# Side-chain swaps in a minibinder against a PD-(D/E)XK nuclease superfamily protein

The target is a PD-(D/E)XK nuclease superfamily protein from Bacillaceae.

Target sequence: MLAEIHGKISSDGSNLSERLEDQLTANVFGTLRYLPFHKGIQPLLSSAVFFSPATQTVFQKGLATQNDEFIGEKVTFWSKRERSEMDVWLELDHLTIGIEVKYHSSLSSDDQLEREALDLLADKKQTPKFLLLLGKEPEVNMMAKRAIEERKLPSGVHFGYMSWQEVFMQLMHMQKDETLNEFERLMLKDLVALLRKKGFERFQGFQHLSYPIVEYGSYFCFHSDEQFFHFDVSRIEKGRYYEFH

Starting binder sequence: DVEILNELVQQAEDVYELDTIDEQIAALQEVKAEAKREYKTGDPFLQKLLDRLMNQIEFAIDWLEEKKRAQQ

Predicted structure:
């Protein structure tokens, strides 16, 4: 009995990582797209973390100013593009968002993220382009920081991440909305139960809440231009990057 | 400042080094109280990050209280 919650995580059997990712992707986003935007996708996406306050502000404003509440047909799954197959593609009024989902994936090269970012840039819609990595802590934090530090992502796409732990917490919070009708309440209840069954009800610490501090290798930087030199900003400019005054 | 956030996150993580569930709950409540003080003086970006921390602390406390009841 007590091992049911813990044993399911430890006895996973190696096997089914891609299938589990597809199930989580389809269940979470496939269910939430049936809800009005402000009850489903909006509060979920509000948990995304970006590597600058300016990027965070643009994203939150784009979510807050969404006019169309019925976006179910604006969410596409496994969208095949020239260079990649994005797990979730959202075409909102003011944002274009691609989401890459990881569950048990290795911490290998992120060439996939670069290809996905290029497909977002190639999109003809002139909204700001966002690429989100959704995964488990602590791995997703390390993967996202590495992707930024390697500087392979093109400058036209905003990059951030979400954790499955934070997704679970958001779903729990969304259940408290007193304006939910019976169908909406049942949908959120089922998603919470799914994530609980996947082991996310078990407390997994606080480290996923750390704000990512990006370190650039650098010898020299002329003024504000990184033309041909790297500058080590980790010690000198940490406060400047993260001051919000 | 996000460094303040990261220090509070580490303080919350370190709580699990304490020996008893009651000590862990009390220490988490102290971290939450400090997060509330920083929230009042923070800008909207820092406030958002601190909200996430305070919500996670509340979840941790609820989980610890459930764990404590299961030991009775």
């Amino acid at each position: 009995m007590l091992a049911e919650i813990h044993g399911k995580i430890s006895s996973d059997g190696s096997n089914l990582s891609e299938r589990l990712e597809d199930q989580l992707t389809a269940n979470v986003f496939g269910t939430l797209r049936y809800l009005p935007f402000h009850k489903g996708i909006q509060p979920l996406l509000s948990s995304a973390v970006f590597f600058s306050p300016a990027t965070q502000t643009v994203f939150q404003k784009g979510l807050a100013t969404q006019n169309d509440e019925f976006i179910g047909e604006k969410v596409t799954f496994w969208s095949k593009r020239e260079r990649s197959e994005m797990d979730v593609w959202l075409e909102l009024d003011h944002l274009t968002i691609g989401i890459e989902v990881k569950y048990h994936s290795s911490l290998s090269s992120d060439d996939q993220l670069e290809r996905e970012a290029l497909d977002l840039l190639a999109d003809k819609k002139q909204t700001p382009k966002f690429l989100l990595l959704l995964g488990k802590e602590p791995e997703v934090n390390m993967m996202a920081k590495r992707a930024i530090e390697e500087r392979k992502l093109p400058s036209g796409v905003h990059f951030g991440y979400m954790s499955w732990q934070e997704v679970f917490m958001q779903l729990m919070h969304m259940q408290k909305d007193e304006t939910l009708n019976e169908f909406e309440r049942l949908m959120l209840k089922d998603l919470v139960a799914l994530l609980r069954k996947k082991g996310f009800e078990r407390f997994q610490g606080f480290q996923h809440l750390s704000y990512p501090i990006v370190e650039y290798g650098s010898y020299f930087c002329f003024h504000s231009d990184e033309q041909f030199f790297h500058f080590d900003v980790s010690r000198i400019e940490k406060g400047r990057y993260y001051e919000f005054h | 400042d996000v460094e303040i956030l990261n220090e509070l996150v580490q303080q919350a993580e370190d709580v699990y080094e304490l020996d008893t569930i009651d000590e862990q709950i009390a220490a988490l409540q102290e971290v939450k109280a400090e997060a509330k003080r920083e929230y009042k003086t923070g800008d909207p970006f820092l406030q958002k990050l601190l909200d996430r921390l305070m919500n996670q602390i509340e979840f941790a406390i609820d989980w610890l209280e459930e764990k404590k009841r299961a030991q009775q």

All structures and binding outcomes here are computational predictions, and none has been measured.

## Y16F/A60G

With Y16F/A60G in place, the binder is predicted to outperform the starting design. Binder position 16, on helix 1, loses its hydroxyl but keeps a ring against the target's Phe203 and Phe206. On helix 3, Ala60 touches both rings, whereas Gly60 only grazes Phe203, and the pose shifts. The trimmed side chains may let the binder settle better around these phenylalanines, though neither swap can be credited alone. This candidate becomes the running best.

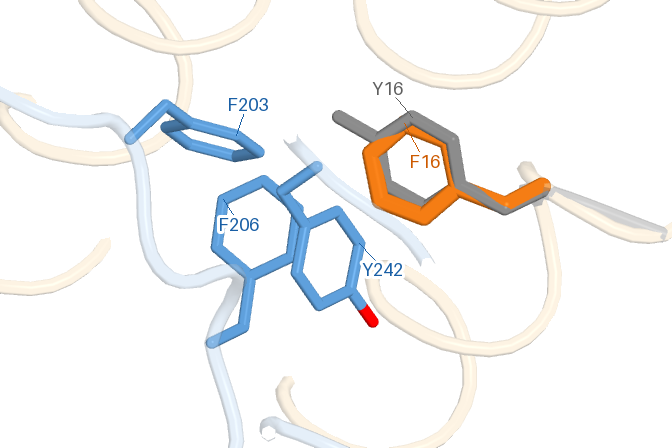
Y16F near target Phe203 and Phe206, with the old binder laid onto the new pose, the old side chain gray, the new one orange and target residues blue. Throughout, dashed lines are the polar contacts of just the one model drawn; the text goes by what most predictions agree on, which may be fewer bonds.

## Q56N

The predicted effect of Q56N on affinity is beneficial. The binder's Gln56, on helix 3, hydrogen-bonds to the backbone of target Gly205 and lies against Phe203, Phe206, His208 and Leu209. The shorter Asn56 keeps Phe206 and Leu209, meets Met169 and hydrogen-bonds to Glu166 instead, which may be a more comfortable fit for the amide. The swap is carried forward.

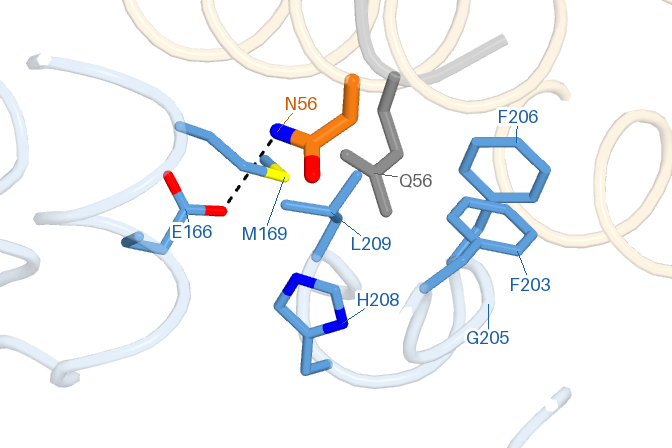
Q56N among target Glu166, Met169, Gly205, Phe206 and Leu209.

## R52N/K67F

After R52N/K67F, the binder is expected to show a large loss in affinity relative to the running best. On helix 3, Arg52 forms a salt bridge with target Glu166 and leans on Val49 and Leu209, while the binder's Lys67 has no consistent partner. The candidate cannot be placed reliably, so its new contacts are unknown. Losing arginine's charge and reach is a plausible cause, and both swaps are dropped.

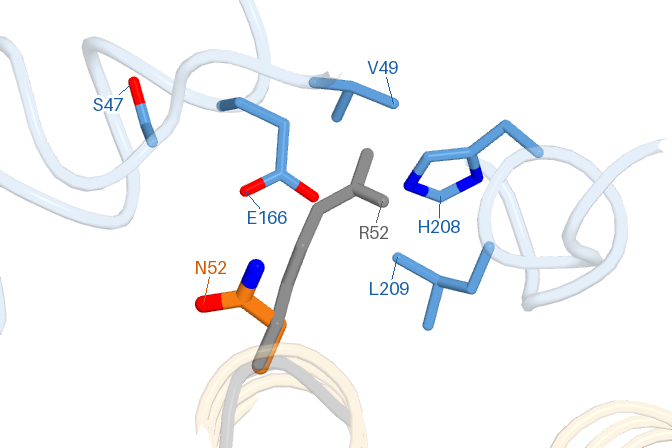
R52N laid onto the earlier pose, near target Val49, Glu166 and Leu209.

## K48F

For K48F, modelled binding improves relative to the running best. Lys48, on binder helix 3, hydrogen-bonds to the backbone of target Ser46; Phe48 gives that up to lie against the target's Gln56 and Gln60. A broad ring across these side chains may offer more here than a flexible lysine's hydrogen bond. Phe48 is kept.

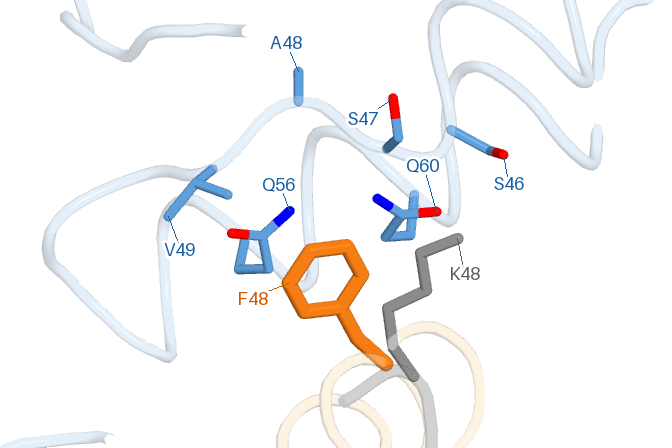
K48F beside target Ser46, Gln56 and Gln60.

## Q10Y/F48D/N56H

Following Q10Y/F48D/N56H, the target is predicted to be bound less well than by the running best. On binder helix 1, Tyr10 loses glutamine's glancing contact with target Gln207. Asp48 keeps the target's Gln60 but loses its Gln56, while the binder's His56 hydrogen-bonds to target Glu166 and His208. Trading a ring for a small carboxylate at 48 could outweigh those bonds, but the effects are not separated. None of the swaps is kept.

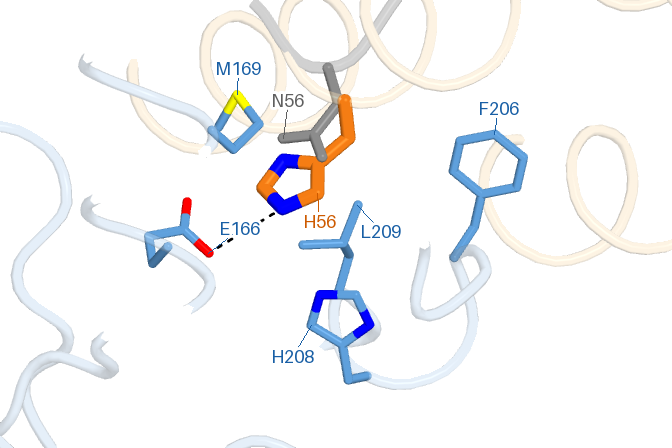
N56H with target Glu166, Met169, Phe206, His208 and Leu209.

## E3M/N56H/D62S

With E3M/N56H/D62S in place, the binder outperforms the running best in the predictions. On helix 1, Met3 reaches target Ile213, a hydrophobic partner that Glu3 does not engage. His56 retains asparagine's contacts with target Met169, Phe206 and Leu209 and also rests against Glu166. On helix 3, Ser62 forfeits aspartate's salt bridge to target Lys176. The added packing may more than repay that loss, and all three swaps go forward together.

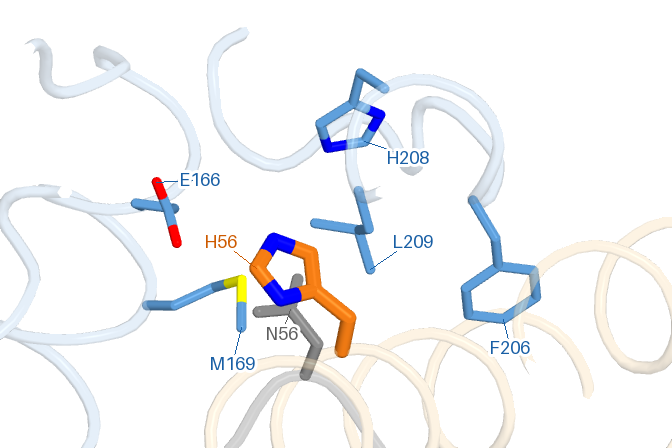
N56H amid target Glu166, Met169, Phe206 and Leu209.

## L5F/F16I/D51F

The computed effect of L5F/F16I/D51F on affinity is detrimental. On binder helix 1, Phe5 sits more fully against target Leu209 and Tyr211 than leucine does, but Ile16 loses hold of Phe203 and Phe206. Binder position 51, on helix 3, has no steady contact either way. The missing ring at 16 seems the likeliest cost, and the running best stands.

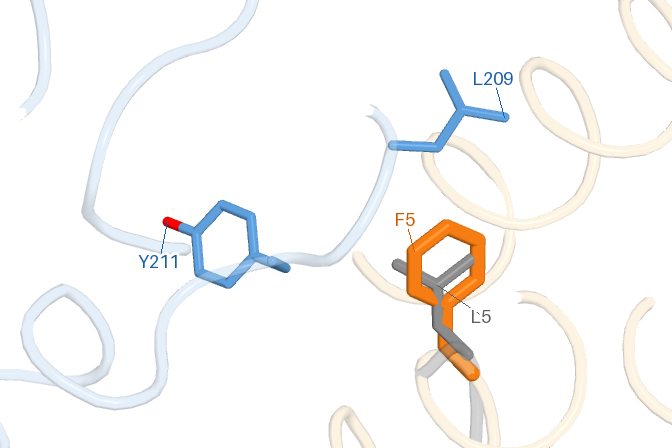
L5F near target Leu209 and Tyr211, with the old binder laid onto the new pose.

## E13M/F48D/F59M

After E13M/F48D/F59M, predicted affinity falls far below that of the running best, and no trustworthy pose emerges. In the running best, Glu13 on helix 1 hydrogen-bonds to the backbone of target Phe206. On helix 3, Phe48 now touches target Val49 and Gln56, and Phe59 covers target Phe168, Met169, Glu201 and Phe203. Disturbing all these patches at once is probably too much, and the candidate is set aside.

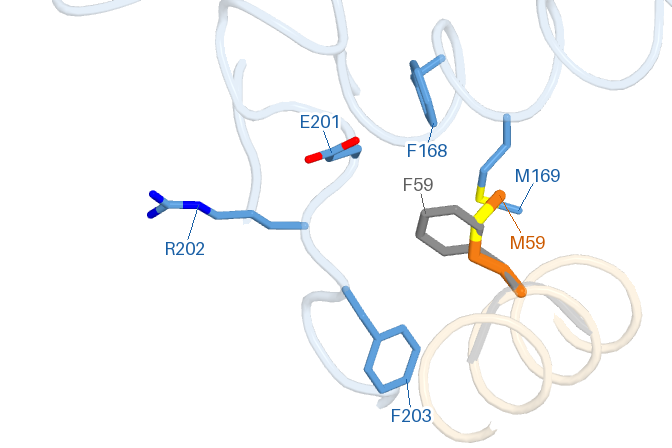
F59M laid onto the earlier pose, near target Phe168, Met169, Glu201 and Phe203.

## P44A

For P44A, predicted binding is essentially unchanged from the running best. Neither proline nor alanine at this position early in binder helix 3 makes a lasting target contact, which fits the result. Pro44 stays.

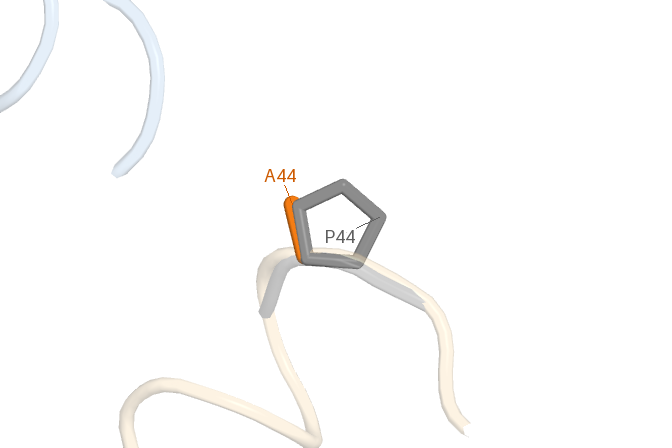
P44A with the old binder laid onto the new pose and no target residue close enough to draw.

## F48K/F59L

Following F48K/F59L, the target is expected to be bound about as well as by the running best. Lys48 recovers its hydrogen bond to the backbone of target Ser46 and touches Ser47, while Leu59 retains only target Met169. New contacts appear elsewhere, including binder Phe45 with target Phe50 and the Pro44 backbone with target Gln56. These may compensate for the lost rings, so neither ring looks indispensable. The running best keeps both.

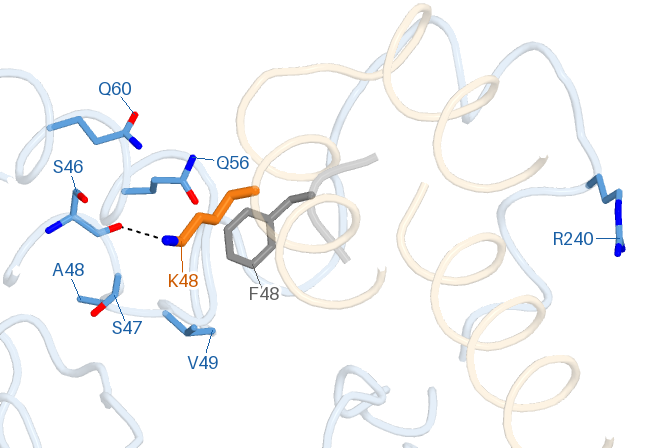
F48K beside target Ser46, Ser47, Val49 and Gln56.

## L5R/R52M

With L5R/R52M in place, the binder is predicted to underperform the running best by a wide margin. Arg5 turns leucine's light touch on target Leu209 into closer contact and a backbone hydrogen bond. Met52, however, only brushes its neighbours, losing arginine's salt bridge to target Glu166 and hydrogen bond to Tyr161. This again points to Arg52, although a charge at binder position 5 may also hurt. Neither swap is kept.

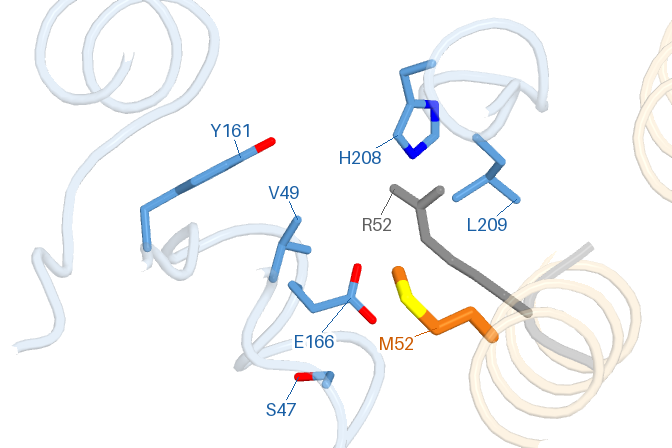
R52M among target Val49, Tyr161, Glu166 and Leu209.

## L49K

The expected effect of L49K on affinity is unfavorable. Both leucine and lysine at this site on binder helix 3 lie against target Tyr211. Binder Phe48 loses target Val49, but other contacts are gained, so contacts alone do not explain the result. Partly burying a charge beside the tyrosine ring may be the penalty, and Leu49 stays.

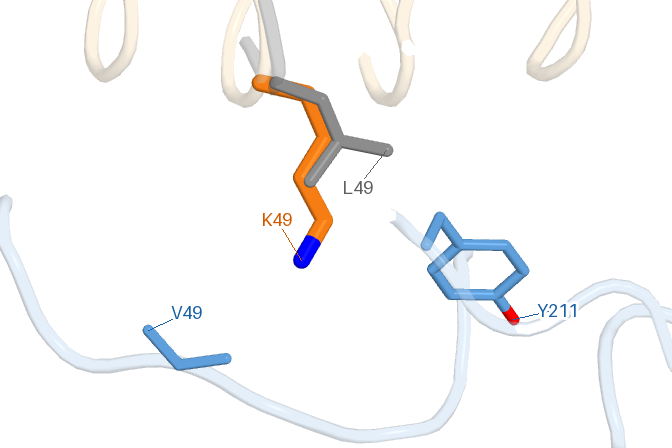
L49K next to target Val49 and Tyr211.

## M3V/F48L/N55Q

After M3V/F48L/N55Q, the binder shows a computed loss in affinity relative to the running best. The shorter Val3 misses target Ile213, and Leu48 keeps target Gln56 while trading Val49 for Gln60. On binder helix 3, Gln55 only skims the surface around target Met169, much as asparagine does. Reduced hydrophobic coverage at positions 3 and 48 is a reasonable reading, and the candidate is dropped.

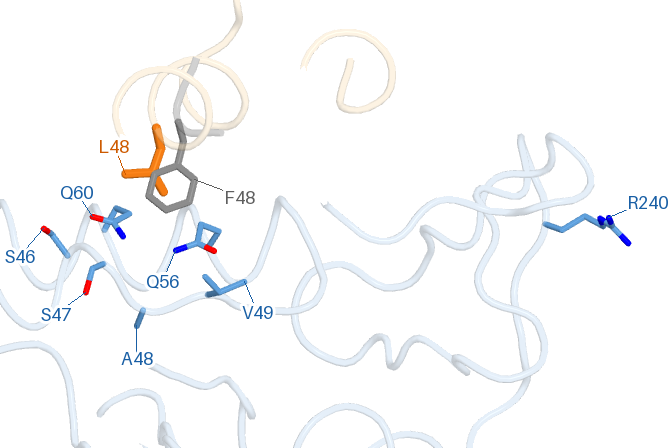
F48L beside target Val49, Gln56 and Gln60.

## L5F/H56D

For L5F/H56D, modelled binding deteriorates sharply relative to the running best. Phe5 rests against target Leu209. Asp56 keeps histidine's hydrophobic neighbours and hydrogen-bonds to target His208, but brings a negative charge close to Glu166. Repulsion is the likely problem, since the neutral glutamine, asparagine and histidine are all accommodated here, though Phe5 may contribute. Neither swap goes forward.

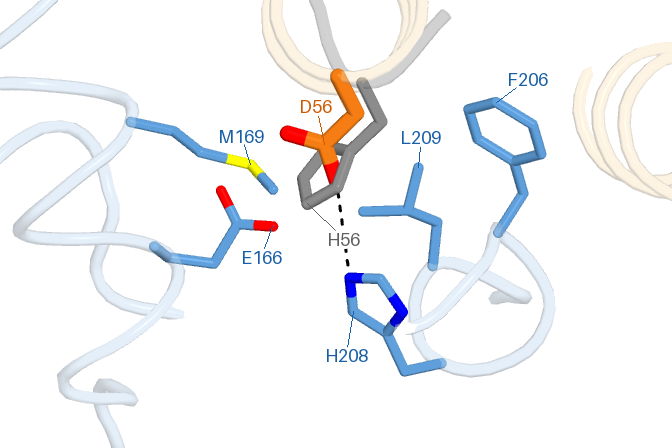
H56D among target Glu166, Met169, Phe206, His208 and Leu209.

## F16Y/Q47F

Following F16Y/Q47F, the target is predicted to be bound far less well than by the running best. Tyr16 touches target Phe203 and Phe206 just as phenylalanine does, and binder position 47, on helix 3, has no steady contact before or after. The contacts offer no explanation. An unwelcome hydroxyl at 16 would agree with the first candidate, but that change is never tested alone. The running best is retained.

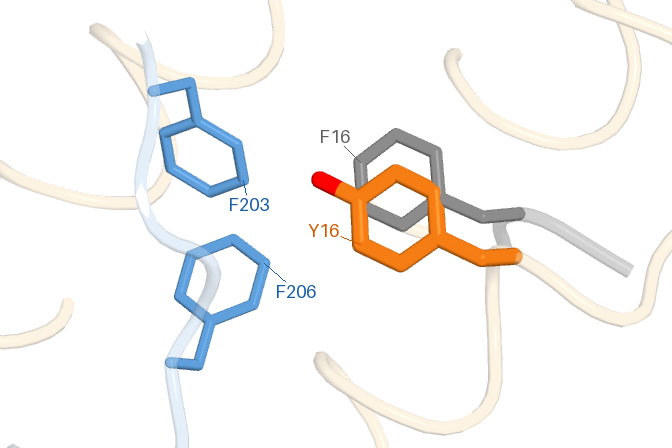
F16Y against target Phe203 and Phe206.

## V9N/F45D/R52E

With V9N/F45D/R52E in place, the binder falls far short of the running best in the predictions and has no dependable pose. Before the swaps, Val9 on helix 1 meets target Phe206 and Leu209, and Phe45 on helix 3 meets target Pro53, Gln56 and Tyr211. Both become polar, while Glu52 would face the like charge of target Glu166. Any of these could be damaging, and none is kept.

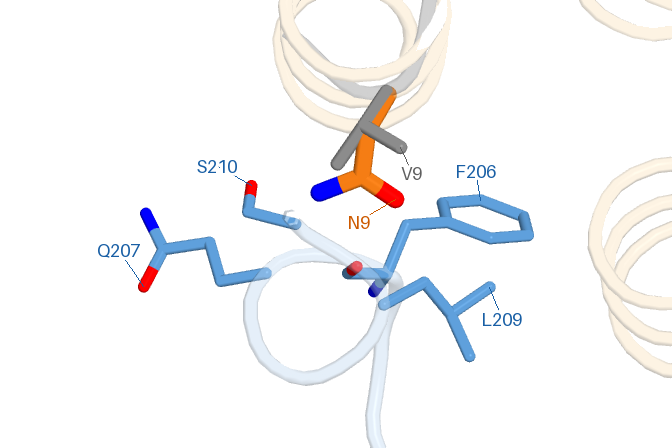
V9N laid onto the earlier pose, near target Phe206 and Leu209.

## The resulting design and what this target wants

The overall best is the candidate that adds E3M/N56H/D62S. It differs from the start by E3M/Y16F/K48F/Q56H/A60G/D62S and is predicted to bind far better, with a confidently modelled interface.

Final sequence: DVMILNELVQQAEDVFELDTIDEQIAALQEVKAEAKREYKTGDPFLQFLLDRLMNHIEFGISWLEEKKRAQQ

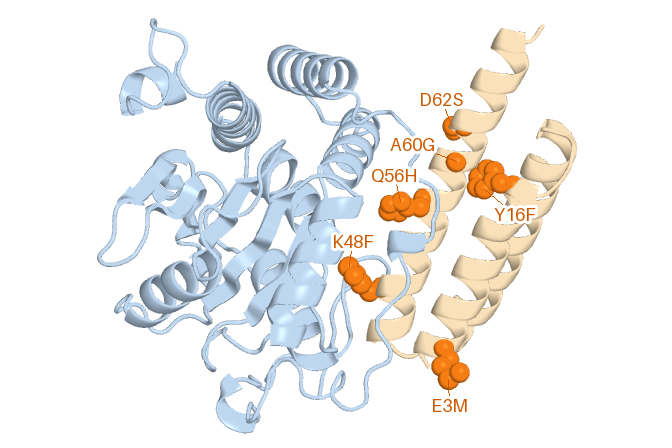
The final complex, with the target pale blue, the binder pale orange and side chains that differ from the start as orange spheres.

The predictions favor a largely hydrophobic face around the target's Phe203, Phe206, Leu209 and Tyr211. The binder supplies it through Val2, Val9, Ala12, Phe16, Leu28, Phe45, Leu49, Ile57 and Trp63, with backbone hydrogen bonds to the target from Asn6 and Glu13. Candidates with phenylalanine at 16 fare better than those with tyrosine or isoleucine.

Near target Glu166, they favor arginine at binder position 52 and a compact, neutral polar residue at 56, either asparagine or histidine. Every candidate lacking Arg52 does far worse, although each carries other swaps too. Phenylalanine at 48 helps as a single swap, yet lysine there serves about as well when paired with Leu59. Met3, Gly60 and Ser62 have support only as parts of combinations.

The predictions argue against acidic side chains facing target Glu166, aspartate at binder position 48, lysine at 49 and, more tentatively, polar replacements for the binder's Val9 and Phe45.